User: The target is a TfoX/Sxy family protein from Luteimonas, possibly just one domain of it: MRTNDNEFLRFVFEQLSALPDLSAADFFGGTGIKAGTAMFAMIMDGTLYFATDEASRQEYVAFGSRRFSYRTKSRLVETKFFEVPAEVLDDRERLAEFAKCAIAVVQATSHARTRGRRKQEG

The starting design is a nanobody, numbered sequentially along its chain: QVKLEESGGGLVQAGGSLRLSCAASERTSSILVMAWFRQAPGAEREFVAVISLEIGMTYYADSVKGRFTISRDNAKVTVYLQMNNLKREDTAVYFCAVNEGGFSRRSINAKWYWGQGTQVTVSS

Structure prediction before any mutation:
Amino acid sequence: MRTNDNEFLRFVFEQLSALPDLSAADFFGGTGIKAGTAMFAMIMDGTLYFATDEASRQEYVAFGSRRFSYRTKSRLVETKFFEVPAEVLDDRERLAEFAKCAIAVVQATSHARTRGRRKQEG
Amino acid sequence: QVKLEESGGGLVQAGGSLRLSCAASERTSSILVMAWFRQAPGAEREFVAVISLEIGMTYYADSVKGRFTISRDNAKVTVYLQMNNLKREDTAVYFCAVNEGGFSRRSINAKWYWGQGTQVTVSS
């Protein structure tokens, strides 16, 4: 019953077992991972990515993590999702810390969207 | 409950263009994807295009590739469908739809929340 697609997802969920209310669903050819309603992570082409903001991204860059990007016809689209470093993925405690930060990032972004645009009104 | 407001439909000559818009209510922070479907008279509702709100990734039905473009407003839960080079077979009611659970071609019948629809009619 085991498949290559499911093995990595199972491993990731085991590594994140301390976090509550995790779920996964198919997401544009990969897997989106949610905490409650917030998608903070995704698996694309066998690689785990977490959402980042400007502050948290610096640590990923320091590890040498790459941004998830994809091409449309003539342009490269870059996302806020960065590869989880292998050293972090293998360390359950550090992975949970990175995940909690990613959850906070997407929750903060969600609140900003629902409150509207305050800075540009004059 | 998510509420969707579509606009931009109408009558257009073959070869022409239209741009549809759909805005979701402000209580939709859990929405992962937005899509357009269409239904011609006497036909089943069919998928047209979908976009991820988080990463901007898109998929299109083969019948509209190269002619239609789905896009989003980065600041809002709003999507657009730019329809170019319209043909008589594009005549349909176009429905905006949202999904909180994600998108897969295998689960295209996943639970969608639907708008009221906007009529697009392509003449001669």

How does it sit?

Reply: Its CDR2 covers an aromatic patch: Ser52, Ile55 and Met57 share the target's Phe27, Phe28, Phe68, Tyr70 and Phe81. In CDR3, Phe103 pairs backbones with the target's Asp26 and Phe28. Every structure and effect here comes from computation rather than measurement.

User: Is binding predicted to be tighter or looser after Ser52→Asp + Glu54→Asp?

Reply: Looser. Ser52 lies against the target's Phe27 and Phe28, while Glu54 forms salt bridges with its Lys80 and Arg113. The variant has no reliable placement, and either replacement could be responsible.

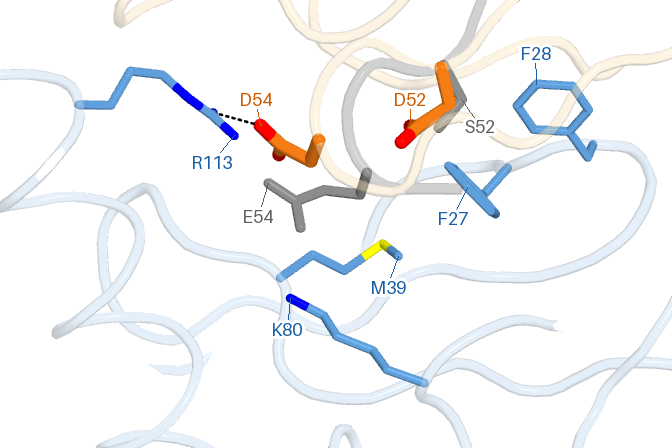
Ser52→Asp + Glu54→Asp near target Phe27, Phe28, Lys80 and Arg113, with old side chains gray, new ones orange and target residues blue. Dashes in these pictures mark polar contacts in a single prediction; the discussion ignores those that don't recur across predictions.

User: Where does Ser29→Asp land relative to the starting design?

Reply: Far above it in predicted binding, so it becomes the working design. This CDR1 position only grazes the target, at Ser110 and Thr114 before and Thr37 and Ser110 after. The binder's Leu32 and Glu54 gain packing on target Met39, so the benefit may be indirect.

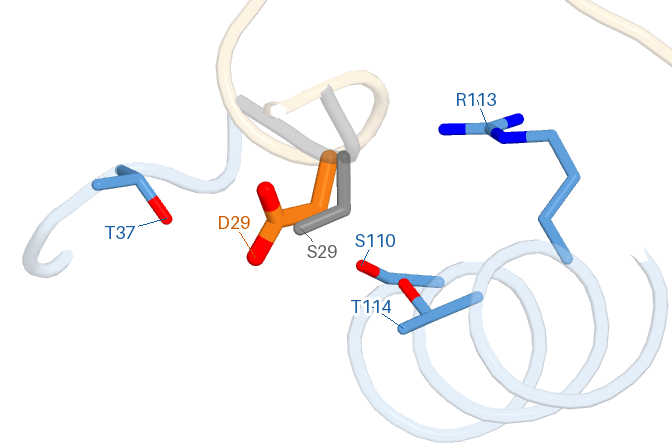
Ser29→Asp near target Thr37, Ser110, Arg113 and Thr114.

User: Is Ser52→Asp + Gly56→Glu expected to increase affinity?

Reply: No, a large decrease is expected, with no dependable pose. Gly56 normally makes a backbone hydrogen bond to target Tyr70. Both replacements bring carboxylates toward aromatic rings, probably a poor match.

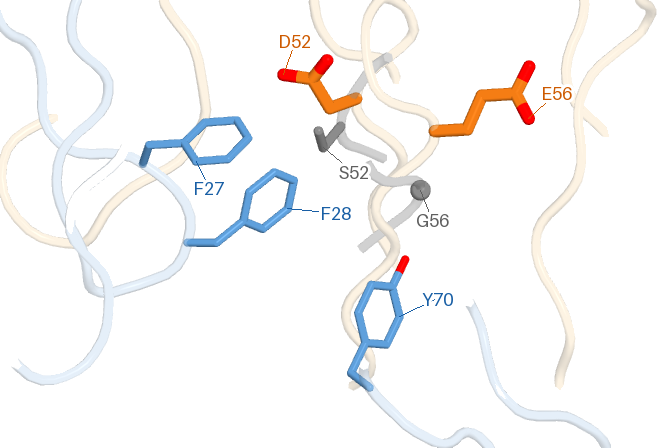
Ser52→Asp + Gly56→Glu near target Phe27, Phe28 and Tyr70.

User: Tighter or looser with Thr28→Glu + Glu100→Asp?

Reply: Looser, as modelled. Binder position 28 goes from brushing target Thr114 to packing on Arg117, and position 100 keeps its backbone hydrogen bond to target Lys34. The binder's Leu32 and Tyr59 gain contacts, but its Phe103 stops packing on target Phe28, which may outweigh them.

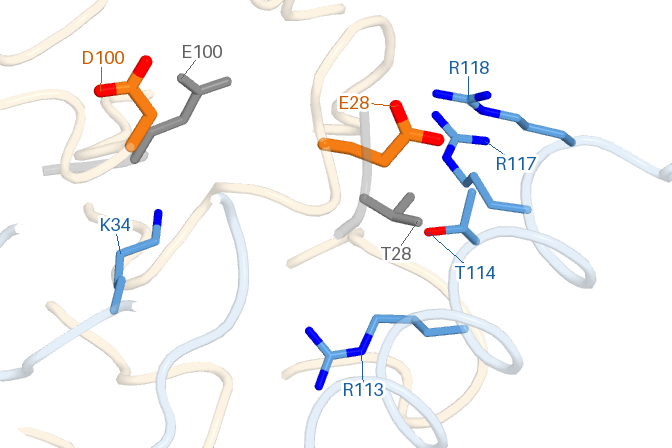
Thr28→Glu + Glu100→Asp near target Lys34, Thr114 and Arg117.

User: Where does Val50→Tyr + Ile55→Ala land against the working design?

Reply: Far below it, with the predicted pose uncertain. Val50 touches target Phe28, and Ile55 nestles among target Phe27, Met42, Thr79 and Phe81. Tyrosine might crowd the first site, or alanine underfill the second.

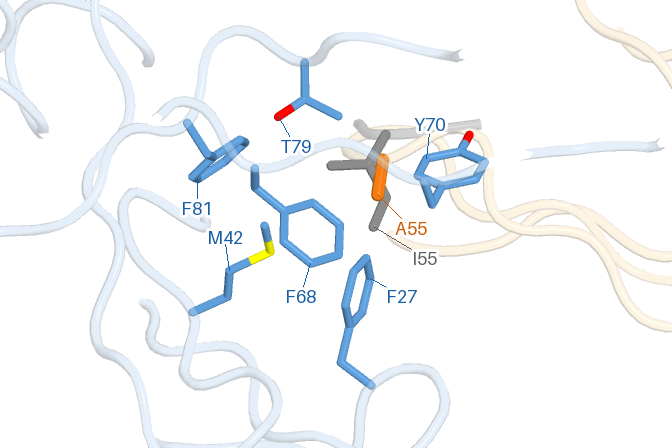
Ile55→Ala, laid onto the earlier pose, among target Phe27, Met42, Thr79 and Phe81.

User: Should Leu32→Ala + Ile55→Gln raise affinity?

Reply: No, a steep drop is expected, and no convincing complex emerges. Alanine removes the side chain resting on target Met39, while glutamine puts an amide in Ile55's largely nonpolar site. Their effects cannot be separated here.

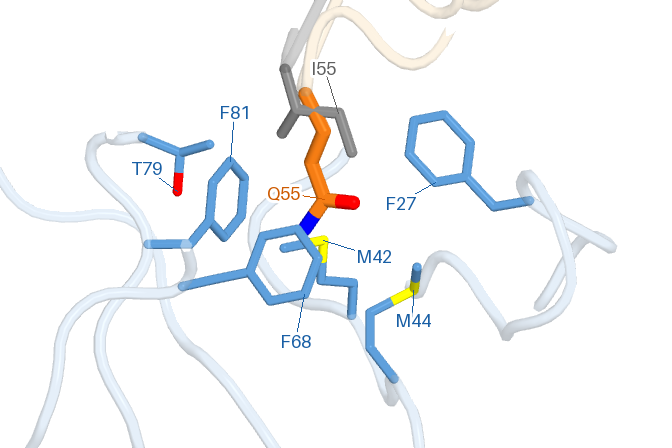
Ile55→Gln, laid onto the earlier pose, among target Phe27, Met42, Thr79 and Phe81.

User: Tighter or looser after Leu32→Ser + Arg106→Lys?

Reply: Predicted tighter, and both join the working design. Position 32 gives up target Met39 for a light touch on Lys34, a plausible partner for a hydroxyl. Position 106 in CDR3 has no consistent contact either way. The contacts do little to explain the gain, but leucine appears dispensable.

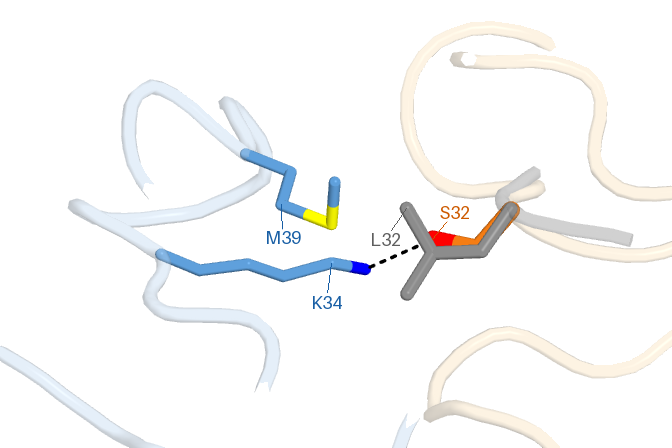
Leu32→Ser near target Lys34 and Met39.

User: Where does Ser32→Tyr + Phe103→Arg land?

Reply: Far below the working design in the prediction, without a trustworthy pose. Tyrosine adds bulk beside target Lys34, and arginine replaces the ring lying on target Phe28 with a charge. Either could disrupt the fit.

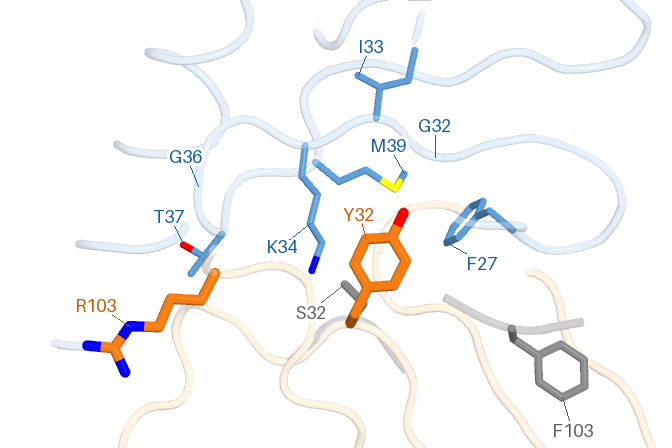
Phe103→Arg + Ser32→Tyr, laid onto the earlier pose, near target Phe27, Lys34, Thr37 and Met39.

User: Is Ser52→Asp alone expected to increase affinity?

Reply: No, a large decrease is expected. This replacement is enough by itself to unsettle the pose, probably because aspartate is too large or too charged to lie against target Phe27 and Phe28.

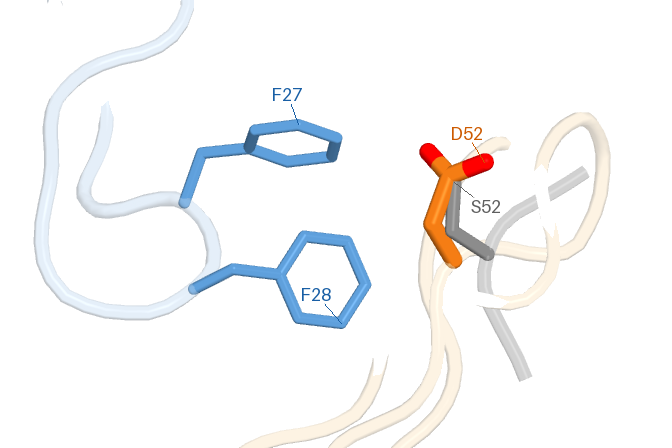
Ser52→Asp beside target Phe27 and Phe28.

User: Tighter or looser with Ser52→Leu + Glu100→Gln?

Reply: Much looser by prediction, with no clear docking position. Glu100 bonds to target Lys34 through the backbone, which glutamine could in principle preserve. That points tentatively to leucine crowding the target's two phenylalanines, though the lost charge may also matter.

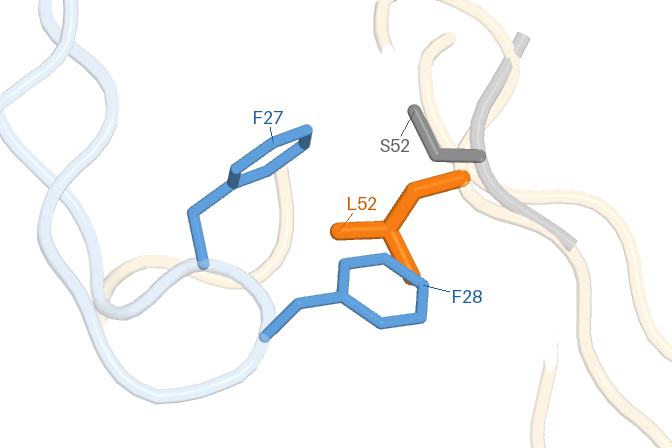
Ser52→Leu, laid onto the earlier pose, beside target Phe27 and Phe28.

User: Where does Lys106→Phe land?

Reply: Far below the working design in computed binding. Neither side chain holds a steady target contact, and the binder's Asp29 even gains a backbone hydrogen bond to target Ser110. The contacts don't explain this drop.

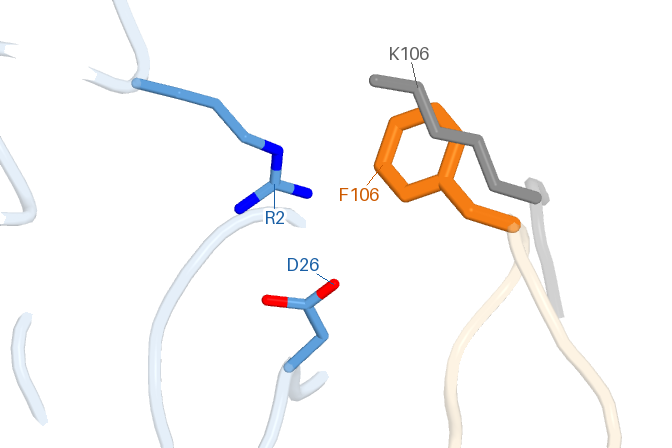
Lys106→Phe with target Arg2 and Asp26.

User: Is Val33→Phe + Phe103→Trp expected to increase affinity?

Reply: Yes, an increase is expected, and both are carried forward. Val33 in CDR1 only skims target Phe28, whereas Phe33 packs against both Phe27 and Phe28. Trp103 keeps the backbone pairing and the contact with Phe28. The binder's Val50 loses that ring, but Ser104 gains it, and Ile55 adds packing on target Tyr70. Larger rings plausibly cover the patch better, though the credit belongs to the pair.

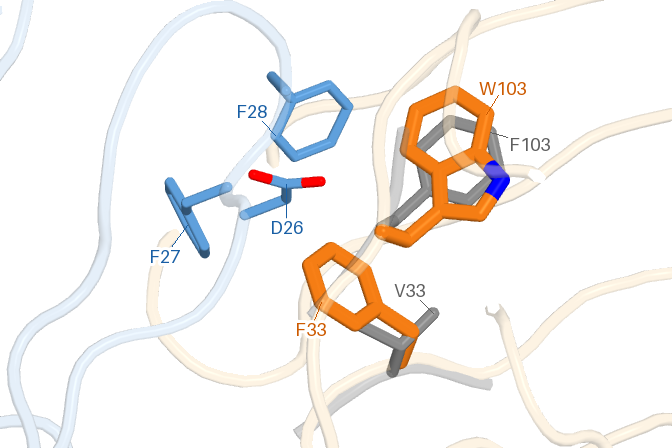
Val33→Phe + Phe103→Trp around target Asp26, Phe27 and Phe28.

User: Tighter or looser after Ile55→Tyr?

Reply: Much looser, as predicted, with no secure placement. Ile55 now fits among target Phe27, Phe68, Tyr70, Thr79 and Phe81. Together with the alanine and glutamine variants, this suggests a site that needs a medium-sized nonpolar side chain.

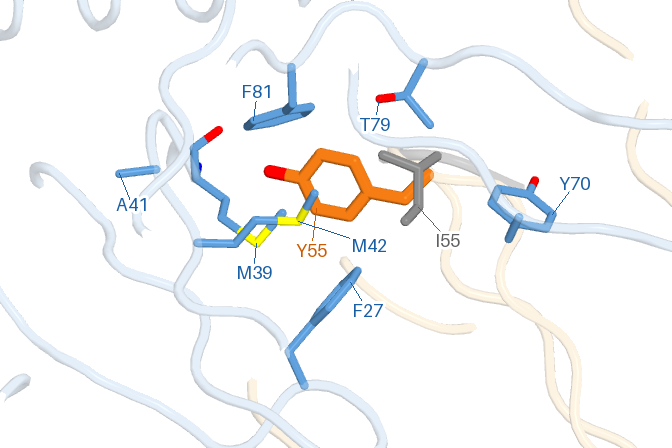
Ile55→Tyr, laid onto the earlier pose, among target Phe27, Tyr70, Thr79 and Phe81.

User: Where does Ser52→Met land?

Reply: Far below the working design, and the modelled pose is unreliable. Methionine is uncharged and usually suits aromatic neighbours. Since the aspartate and leucine variants also suffer, limited room beside target Phe27 and Phe28 is the simplest inference.

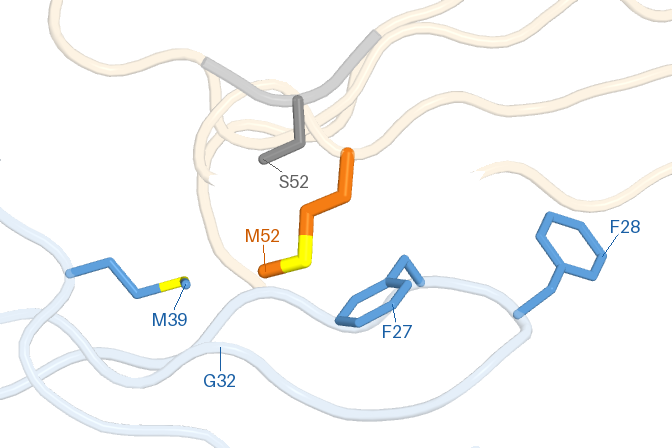
Ser52→Met near target Phe27, Phe28 and Met39.

User: Should Ile31→Val + Gly102→Tyr increase affinity?

Reply: No, a sharp decrease is expected, leaving the complex ill-defined. Ile31 has no lasting target contact, while Gly102 skirts target Ala25 and Asp26. Tyrosine might disturb the backbone pairing of neighbouring Trp103, but this variant doesn't isolate it.

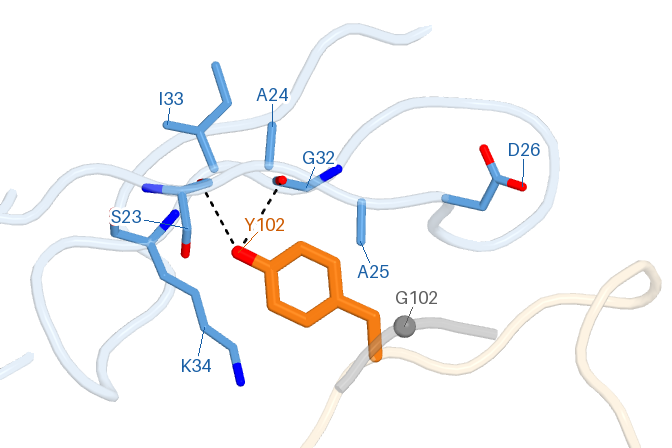
Gly102→Tyr near target Ala25, Asp26 and Lys34.

User: Tighter or looser with Leu53→Ile?

Reply: Neither, really, in the prediction, so Leu53 stays. Its faint contact with target Arg113 disappears, while the binder's Glu54 gains a salt bridge to target Lys80 and packing on Phe81. This peripheral position seems to tolerate a similar side chain.

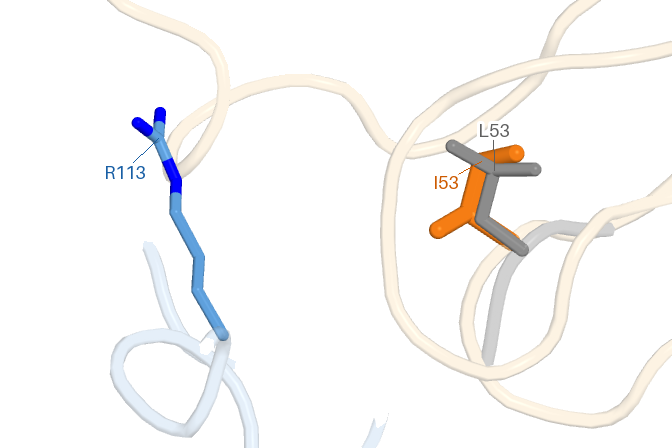
Leu53→Ile near target Arg113.

User: Where does Leu53→Thr + Gly102→Glu land?

Reply: Far below the working design in predicted binding, with no credible pose. Leu53 hardly reaches the target, so suspicion falls on glutamate adding bulk and like charge near target Asp26, though threonine may contribute.

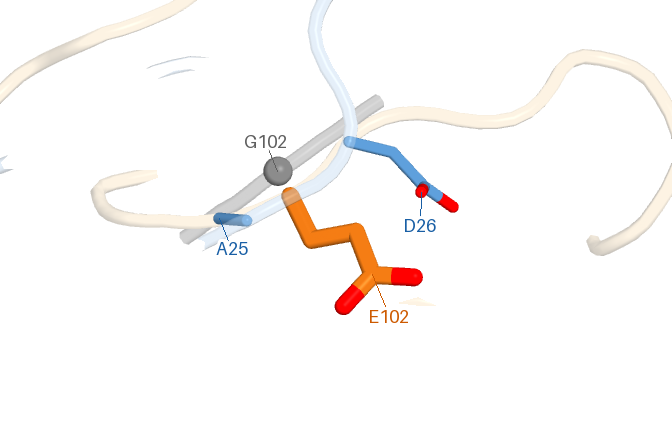
Gly102→Glu, laid onto the earlier pose, beside target Ala25 and Asp26.

User: Is Gly102→Arg expected to increase affinity?

Reply: No, a large decrease is expected. Arginine could in principle pair with target Asp26, yet the variant finds no definite position. With aromatic, acidic and basic variants all faring badly, the loop probably needs glycine's small size or backbone flexibility.

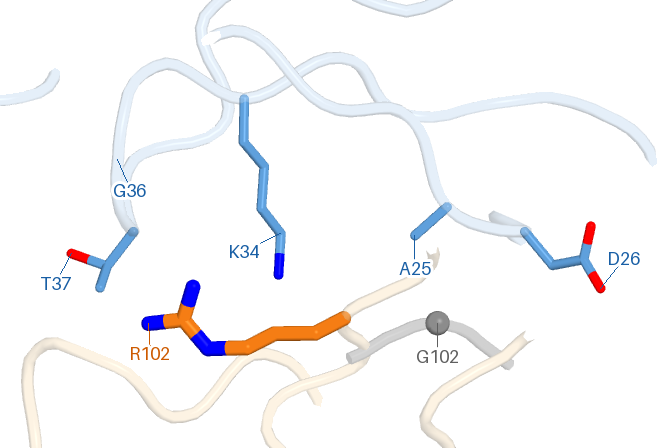
Gly102→Arg near target Ala25, Asp26 and Lys34.

User: Which design is best overall?

Reply: The one carrying Ser29→Asp + Leu32→Ser + Val33→Phe + Phe103→Trp + Arg106→Lys. It is predicted to bind far better than the start, with a confidently modelled interface in which Ser32 hydrogen-bonds to target Lys34.

Its sequence is: QVKLEESGGGLVQAGGSLRLSCAASERTDSISFMAWFRQAPGAEREFVAVISLEIGMTYYADSVKGRFTISRDNAKVTVYLQMNNLKREDTAVYFCAVNEGGWSRKSINAKWYWGQGTQVTVSS

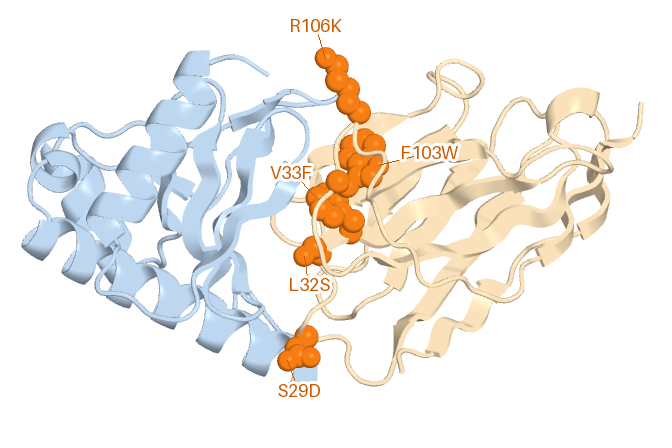
The final complex, with the target pale blue, the binder pale orange and side chains that differ from the start as orange spheres.

User: What does this target want from a binder?

Reply: The predictions favor close coverage of its aromatic patch. Binder Phe33 and Trp103, favored as a pair, supply rings at the target's Phe27 and Phe28. Binder position 55 suits a medium-sized nonpolar residue such as isoleucine, with Met57 alongside on target Phe28, Phe68 and Tyr70. Backbone hydrogen bonds link binder positions 55 to 57 to target Tyr70, 100 to Lys34, and 103 to Asp26 and Phe28.

At the binder's edge, the predictions favor Asp29, and Ser32 together with Lys106. They favor keeping Ser52 and Gly102 small, and avoiding tyrosine at 55 and phenylalanine at 106, even though that last position has no steady contact with the target.